# Reading a nanobody interface on a carrier domain

The target is a carrier domain-containing protein from Actinomycetes; the sequence shown may be one domain of it.

Target sequence: MSDQPTTAPVTAESIEQALLSFLEERTKTAVPPTQDLFASGLVSSMFAMELVVHLEQHYEVAIVGADLKLDNFRTVRQMTELVLRLRDASAAVGGA

Starting nanobody (VHH), numbered sequentially along the chain: QVQLVESGGGLVQPRGSLRLSCAASGFTDMILEMSWYRQAPGKEREMVSTIEIGNGRTNYSDSVKGRFTISRDNAKNTVYLHMNSLKPEDTAVYYCNAIGLRSMPWGQGTQVTVSS

Folding the sequences together gives this model.
């Protein structure tokens, strides 16, 4: 259970800020949320694996199949959209 | 699993041209890099060219620089090797390889023969 972020709803803004902080810590570079992380060279193949695992663990989502396509991870904004979509899908599964 | 299918190999005259294709299907992994390798009879498999999918950066072995070009069709998830100024030394089985997040598939190979 998260401390600070979980007292507010998980929103596009909160996800973006968390991811920007994560990336800044790992790359030592502040990046805009729309900057292409692969084209810029900030994300290597090894870092891409870590990034996927981080999203899965931090947001308790599974990223598999078509969701693993590289375009979903090119920017912080795209990763934010992916996480929101996966959380919405996870919330809907319980209805079955 | 990601599956790689090569095509476009064949018999070609020296100084001729050929285009190899490698199509990726079965999108169950993030593909980070695609490469062409080749293996001539009696030799070890060697890198020919690579392309990083995310940034488009390419690399070439010295033996093919200036003659071969690797490119990618973003819409089809297909990688090409454009081979120009072919020499008998280019005769080999050409293999496509991908480095994915969770897999490293190889194609079955396509024969290129440059007849003297």
């Amino acid at each position: 259970m998260s401390d600070q972020p979980t007292t507010a709803p998980v929103t596009a803004e909160s996800i973006e800020q968390a991811l920007l902080s994560f990336l800044e810590e790992r790359t030592k570079t502040a990046v805009p949320p729309t900057q292409d992380l692969f084209a810029s060279g900030l994300v290597s193949s090894m870092f891409a694996m870590e990034l996927v695992v981080h999203l899965e663990q931090h947001y308790e989502v599974a990223i598999v199949g078509a969701d693993l396509k590289l375009d979903n991870f090119r920017t912080v904004r795209q990763m934010t959209e992916l996480v929101l979509r996966l959380r919405d899908a996870s919330a809907a599964v319980g209805g079955a | 699993q990601v599956q790689l299918v090569e095509s476009g190999g064949g018999l070609v005259q020296p100084r001729g041209s050929l285009r190899l294709s490698c199509a990726a299907s079965g999108f169950t992994d993030m593909i980070l890099e695609m490469s062409w390798y080749r293996q001539a009879p009696g030799k070890e498999r060697e890198m020919v060219s690579t392309i990083e999918i995310g940034n488009g950066r390419t690399n070439y072995s010295d033996s093919v620089k200036g003659r071969f070009t690797i490119s990618r069709d973003n819409a089809k998830n297909t990688v090409y090797l454009h081979m120009n100024s072919l020499k008998p030394e280019d005769t080999a089985v050409y293999y496509c390889n991908a480095i994915g997040l969770r897999s490293m598939p190889w194609g079955q190979g396509t024969q290129v023969t440059v007849s003297s």

Every structure and every binding outcome described here was computed by a structure prediction model; none was measured in an assay.

## CDR3 and CDR2 against the target's helices

The first variant carried two swaps, Asn55 to Asp in CDR2 and Leu101 to Met in CDR3. In the starting design, which was the first reference, Asn55 packed against the target's Ala39, while Leu101 sat against Ala48, Met49 and Val52, a greasy patch on the target's helices. The pair made a far poorer predicted binder, and the reference stayed as it was. The model settled on no trustworthy pose, so the new contacts cannot be read. A negative charge beside Ala39 and a more flexible side chain on the patch are both plausible culprits, but the pair cannot separate them.

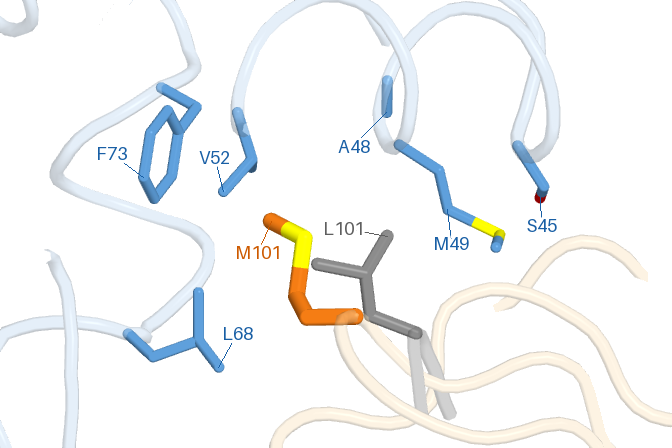
Close-up of Leu101 to Met with target residues Ser45, Ala48, Met49, Val52, Leu68 and Phe73; the old side chain is gray, the new one orange and the target blue. In every panel, a dashed line is a polar contact in that particular model; the description keeps to bonds found in a majority of the models.

The next variant also paired two swaps: Asp29 to Leu in CDR1 and Leu101 to Ile in CDR3. Asp29 only grazed the target's Leu68, whereas Leu101 made the same three contacts as before. Predicted affinity fell, and the reference was kept. Again the pose was too uncertain to interpret. Isoleucine is as greasy as leucine but branches closer to the backbone, which may fit the patch less well; the change at position 29 could equally be responsible.

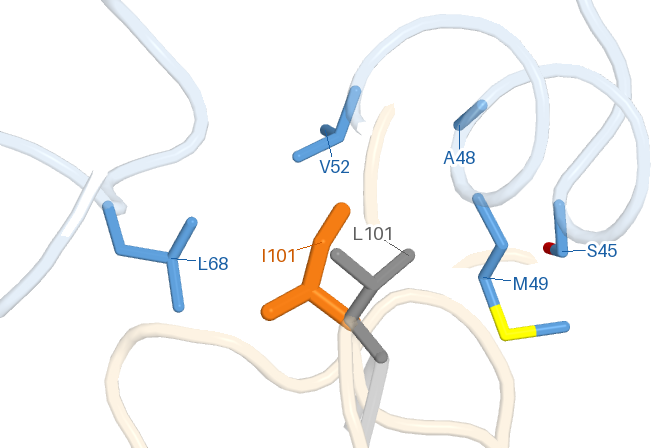
Close-up of Leu101 to Ile, with target residues Ser45, Ala48, Met49, Val52 and Leu68.

The third variant changed one residue, Asn55 to Val, replacing a polar amide with a small, branched, greasy side chain where Asn55 had packed on Ala39. This swap was predicted to diminish binding greatly, so it was not carried forward. No reliable placement emerged for Val55. The likely inference is that extra greasiness next to Ala39 does not make up for the missing amide.

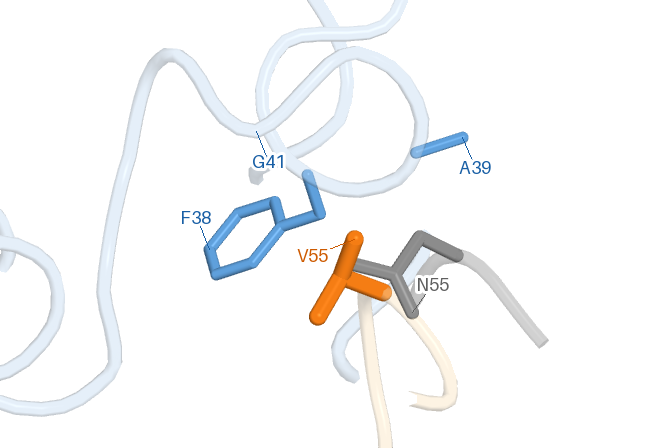
Close-up of Asn55 to Val, with target residues Phe38, Ala39 and Gly41.

Asn55 to Arg tested a long, positively charged side chain at the same spot, in place of the asparagine resting on Ala39. The variant was a poorer predicted binder, though the drop was not among the largest, and the reference remained. The model could not place Arg55 with confidence. Arginine is polar, so polarity alone does not seem to be enough here; its length and charge may suit the site badly.

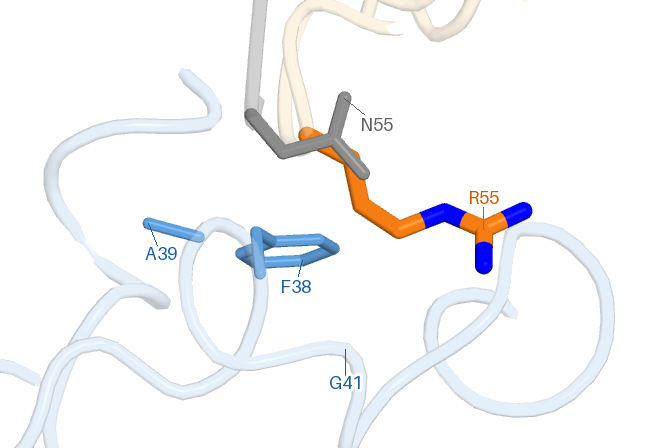
Close-up of Asn55 to Arg, with target residues Phe38, Ala39 and Gly41.

With Asn55 to Met, the Ala39 contact was offered a long, flexible and uncharged side chain. Predicted affinity fell sharply, and the swap was dropped. Where Met55 would sit is unclear from the model. Like valine, methionine lacks the amide, and its greater reach did not rescue the variant.

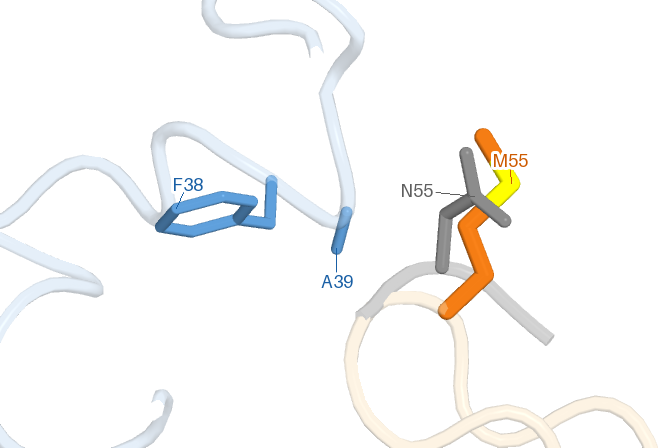
Close-up of Asn55 to Met, with target residues Phe38 and Ala39.

## CDR1's outer edge and position 55

Two CDR1 swaps came together in the next variant: Phe27 to Trp and Ile31 to Glu. Neither old residue did much at the interface. Phe27 brushed the target's Gly65 and Ala66, and Ile31 lightly touched Leu70. Predicted binding was essentially unchanged, and the reference was retained. Trp27 held no lasting contact with the target, while Glu31 still only skimmed Leu70. Side chains that contribute few contacts can often be exchanged at little cost, although two small opposing effects could also have cancelled out.

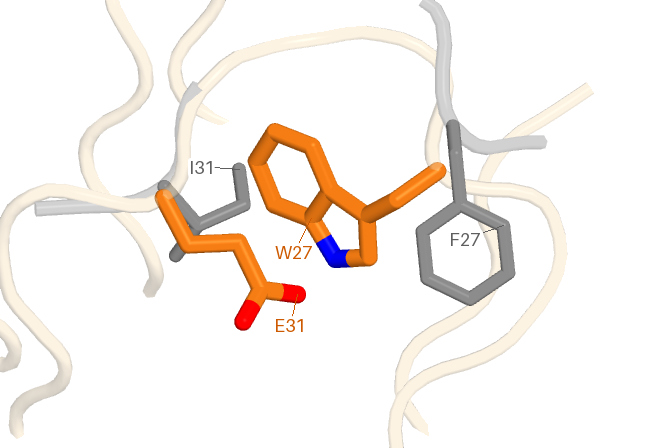
Close-up of Phe27 to Trp and Ile31 to Glu; no target residue is close enough to be drawn.

Asn55 to His returned to CDR2, putting an aromatic ring that can also form hydrogen bonds where asparagine had packed on Ala39. The variant was a far poorer predicted binder and was set aside. Its pose was not dependable, so no new contact can be named. Histidine is bulkier than asparagine, and its ring may simply be too large or the wrong shape for this place.

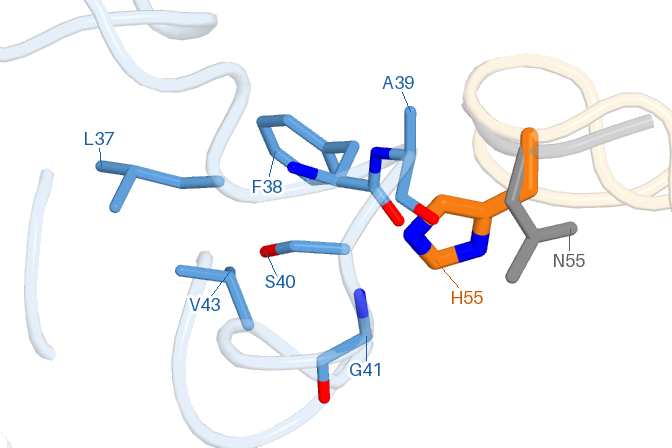
Close-up of Asn55 to His, laid onto the earlier design's pose, with target residues Leu37, Phe38, Ala39, Ser40, Gly41 and Val43.

Asn55 to Thr was a gentler change in size, keeping a polar group but exchanging the amide for a hydroxyl beside Ala39. It too was predicted to diminish binding, less severely than valine, methionine or histidine, and the reference held. The model gave no firm position for Thr55. Since a small polar residue also fell short, the amide itself appears to matter.

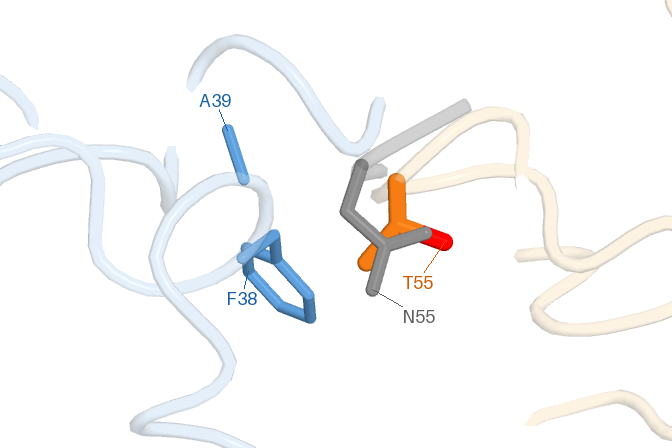
Close-up of Asn55 to Thr, with target residues Phe38 and Ala39.

Ile31 to Arg put a positive charge on the CDR1 residue that had lightly touched Leu70. The result was a poorer predicted binder, and isoleucine stayed in the reference. Arg31 could not be placed reliably. One possible reason is charge: the target's Lys69, next to Leu70, is also positive. That would fit with Glu31 having been tolerated alongside Trp27, but it remains a guess.

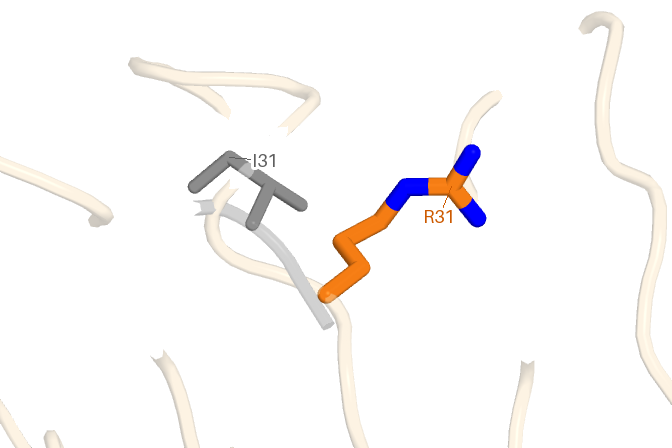
Close-up of Ile31 to Arg; no target residue is close enough to be drawn.

## The tip of CDR3

Leu101 to Phe placed an aromatic ring on the patch where leucine had packed against Ala48, Met49 and Val52. This variant was a better predicted binder and became the new reference. Phe101 kept Met49 and Val52, gave up Ala48 and reached Leu68. In CDR1, Met30 gained Ala48 and Lys69, and Leu32 gained Met46. The salt bridge between the binder's Arg102 and the target's Glu56 disappeared. The larger ring probably helped by covering more greasy surface, enough to outweigh the lost salt bridge.

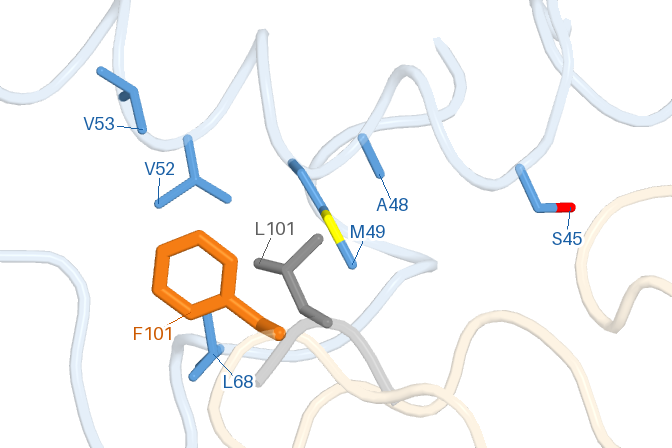
Close-up of Leu101 to Phe, with target residues Ser45, Ala48, Met49, Val52, Val53 and Leu68.

The following variant combined Phe101 to Leu with Ser103 to Asn. Phe101 was packing on Met49, Val52 and Leu68; Ser103 had no lasting contact with the target. Predicted affinity rose again, and both swaps were carried forward. The nanobody shifted on the target, and Leu101 now touched Ala48, Val52, Leu68, Lys69, Leu70 and Phe73. Phe27 packed on Ala66 and Leu68, and the backbones of Asp29 and Leu70 formed a hydrogen bond, while Met30 lost Ala48, Lys69 and Leu70.

Because leucine had been the original residue at 101, this design differed from the start only by Asn103, which points to that swap as the source of the gain over the start. Yet Asn103 itself merely grazed Met49, so its benefit may come indirectly, through the shifted pose.

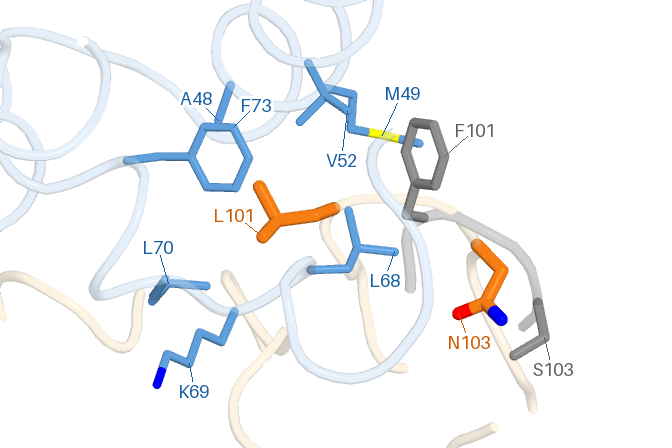
Close-up of Phe101 to Leu and Ser103 to Asn, with target residues Ala48, Met49, Val52, Leu68, Lys69, Leu70 and Phe73.

Met104 to Ile changed a CDR3 residue with no steady target contact of its own. Even so, the variant was predicted to bind far less well, and methionine was kept. Ile104 made no steady contact either. The visible losses were elsewhere: Met30 came away from Leu68, and Leu101 from Leu70. A stiffer, branched side chain may have disturbed the loop that holds Leu101, though the lost contacts look small for so large a drop.

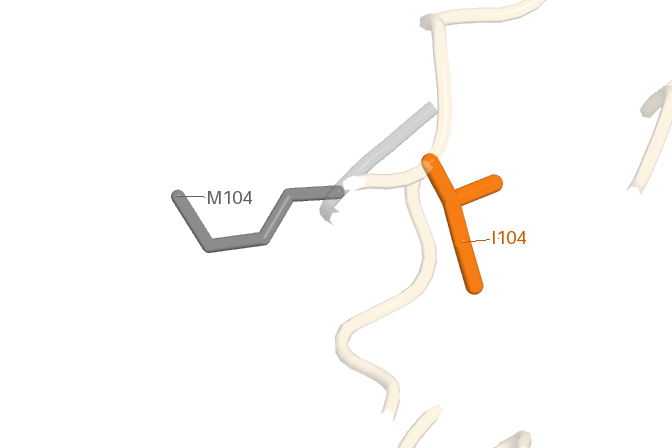
Close-up of Met104 to Ile; no target residue is close enough to be drawn.

## CDR1 over Lys69 and the helix faces

Asp29 to Glu kept the negative charge and lengthened the side chain. In the reference, Asp29 packed on Lys69, and its backbone was hydrogen-bonded to the backbone of Leu70. The swap was predicted to diminish binding, so aspartate stayed. Glu29 kept the backbone hydrogen bond but lost the packing on Lys69. Charge was unchanged, so the added length is the likelier problem.

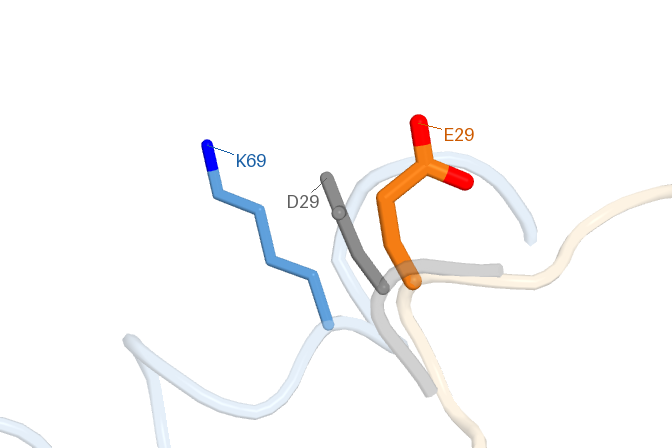
Close-up of Asp29 to Glu, with target residue Lys69.

Leu32 to Tyr altered a central CDR1 contact: leucine packed on Phe38, Ser45, Ala48 and Leu70 together. The variant was a far poorer predicted binder, and Leu32 was retained. No trustworthy pose was found for Tyr32. Tyrosine is larger and carries a polar hydroxyl, and a spot already filled by leucine probably has little room for either.

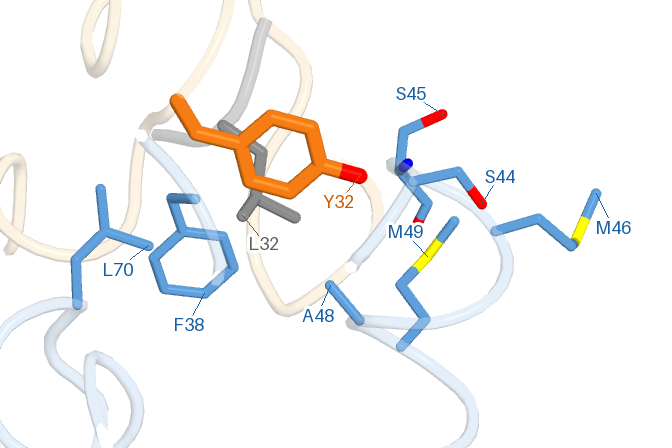
Close-up of Leu32 to Tyr, with target residues Phe38, Ser44, Ser45, Met46, Ala48, Met49 and Leu70.

## CDR3 from Gly100 to Arg102

Gly100 to Ser added a small polar side chain at a CDR3 position that only brushed Met49. Predicted affinity fell steeply, and glycine remained. Ser100 touched Met49 just as lightly, but the surroundings changed. Phe27 lost Ala66 and Leu68, and the backbone hydrogen bond between Asp29 and Leu70 was gone; in exchange, Asp29 packed on Leu68 and Ile99 on Met46. Losing glycine's flexibility may have moved the loop, with effects reaching CDR1.

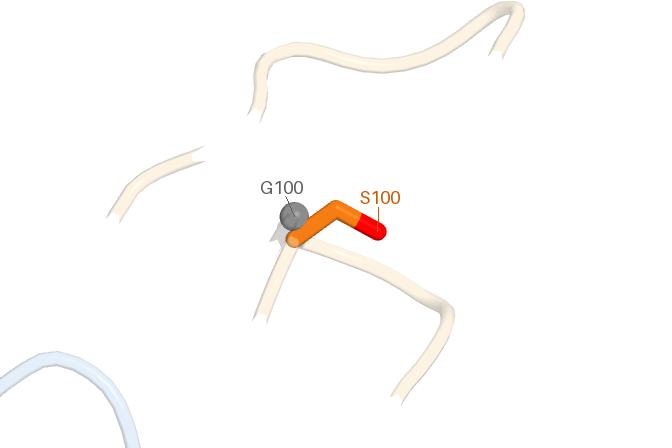
Close-up of Gly100 to Ser; no target residue is close enough to be drawn.

Gly100 to Asp tried a charged side chain at the same position, starting from the same slight touch on Met49. This one was predicted to boost binding, and Asp100 entered the reference. Its own contact with Met49 was no stronger, and Phe27 again lost Ala66 and Leu68. Unlike the serine variant, this one kept the hydrogen bond between Asp29 and Leu70. The contacts do not otherwise explain why aspartate helped where serine hurt.

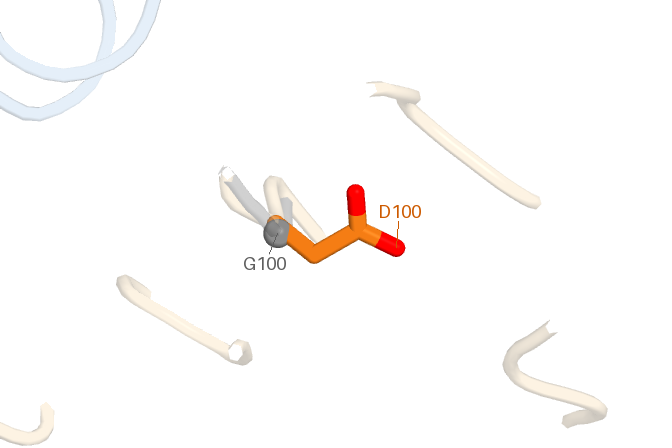
Close-up of Gly100 to Asp; no target residue is close enough to be drawn.

Arg102 to Val removed a positive charge from CDR3. Arg102 had formed a salt bridge with the target's Glu56, and its side chain was hydrogen-bonded to the backbone of Ile63. The variant was a far poorer predicted binder, leaving the reference unchanged. Val102 packed on Leu68 instead, and Glu33 lost its packing on Ser45. One greasy contact probably could not replace the two polar ones.

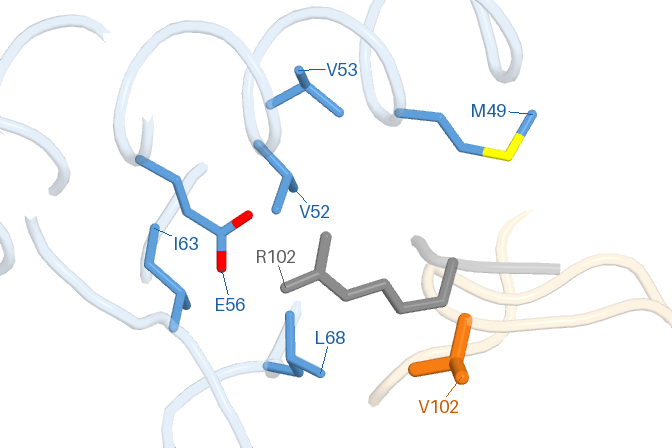
Close-up of Arg102 to Val, with target residues Met49, Val52, Val53, Glu56, Ile63 and Leu68.

The best design overall was therefore the one with Asp100 and Asn103, its only differences from the starting nanobody. It is a far better predicted binder than the start, with a confidently modelled interface.

Final nanobody sequence: QVQLVESGGGLVQPRGSLRLSCAASGFTDMILEMSWYRQAPGKEREMVSTIEIGNGRTNYSDSVKGRFTISRDNAKNTVYLHMNSLKPEDTAVYYCNAIDLRNMPWGQGTQVTVSS

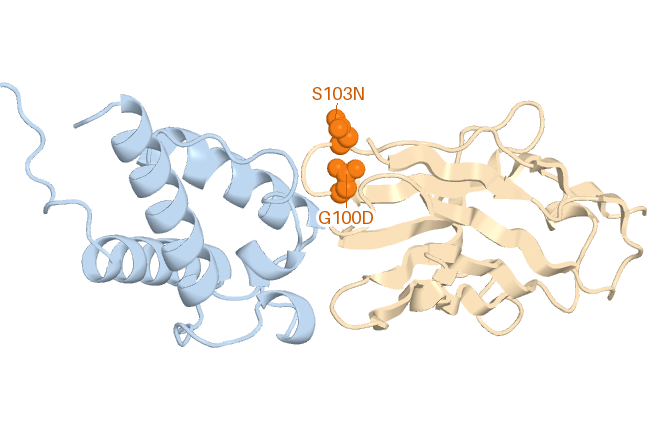
The whole final complex, with the target pale blue, the binder pale orange and the side chains that differ from the start shown as orange spheres.

## What this target wants from a binder

The predictions favor a greasy core flanked by a few exact polar contacts. Leu32 fills the space between Phe38, Ser45, Ala48 and Leu70, and tyrosine was strongly disfavored there. Leu101 covers Val52, Leu68, Lys69, Leu70 and Phe73. Phenylalanine at 101 improved on leucine in the starting design, but the best design pairs leucine with Asn103. Methionine and isoleucine at 101 were tried only beside other swaps, so their own effects remain open. Met30 on Leu68 and Ile99 on Ser45 and Met49 add to this core, though neither was varied.

Around the core, chemistry looks more specific. Asparagine is favored at 55, where its side chain in the final model hydrogen-bonds to the backbone of Phe38 and packs on Ala39; valine, arginine, methionine, histidine and threonine all did worse. Arginine is favored at 102, facing Glu56 and Ile63, although the gain with Phe101 came without the salt bridge, so that bond is not the whole story. Glu33, also never varied, hydrogen-bonds to Ser45. Aspartate is preferred to glutamate at 29.

Positions with little direct contact still deserve care. Aspartate at 100 was favored and serine strongly disfavored, while Met104 did not tolerate isoleucine. At the outer edge, Trp27 and Glu31 together changed little, but arginine at 31 was unfavorable. The predictions advise against enlarging Leu32, replacing Asn55, or giving up Arg102 for a greasy residue.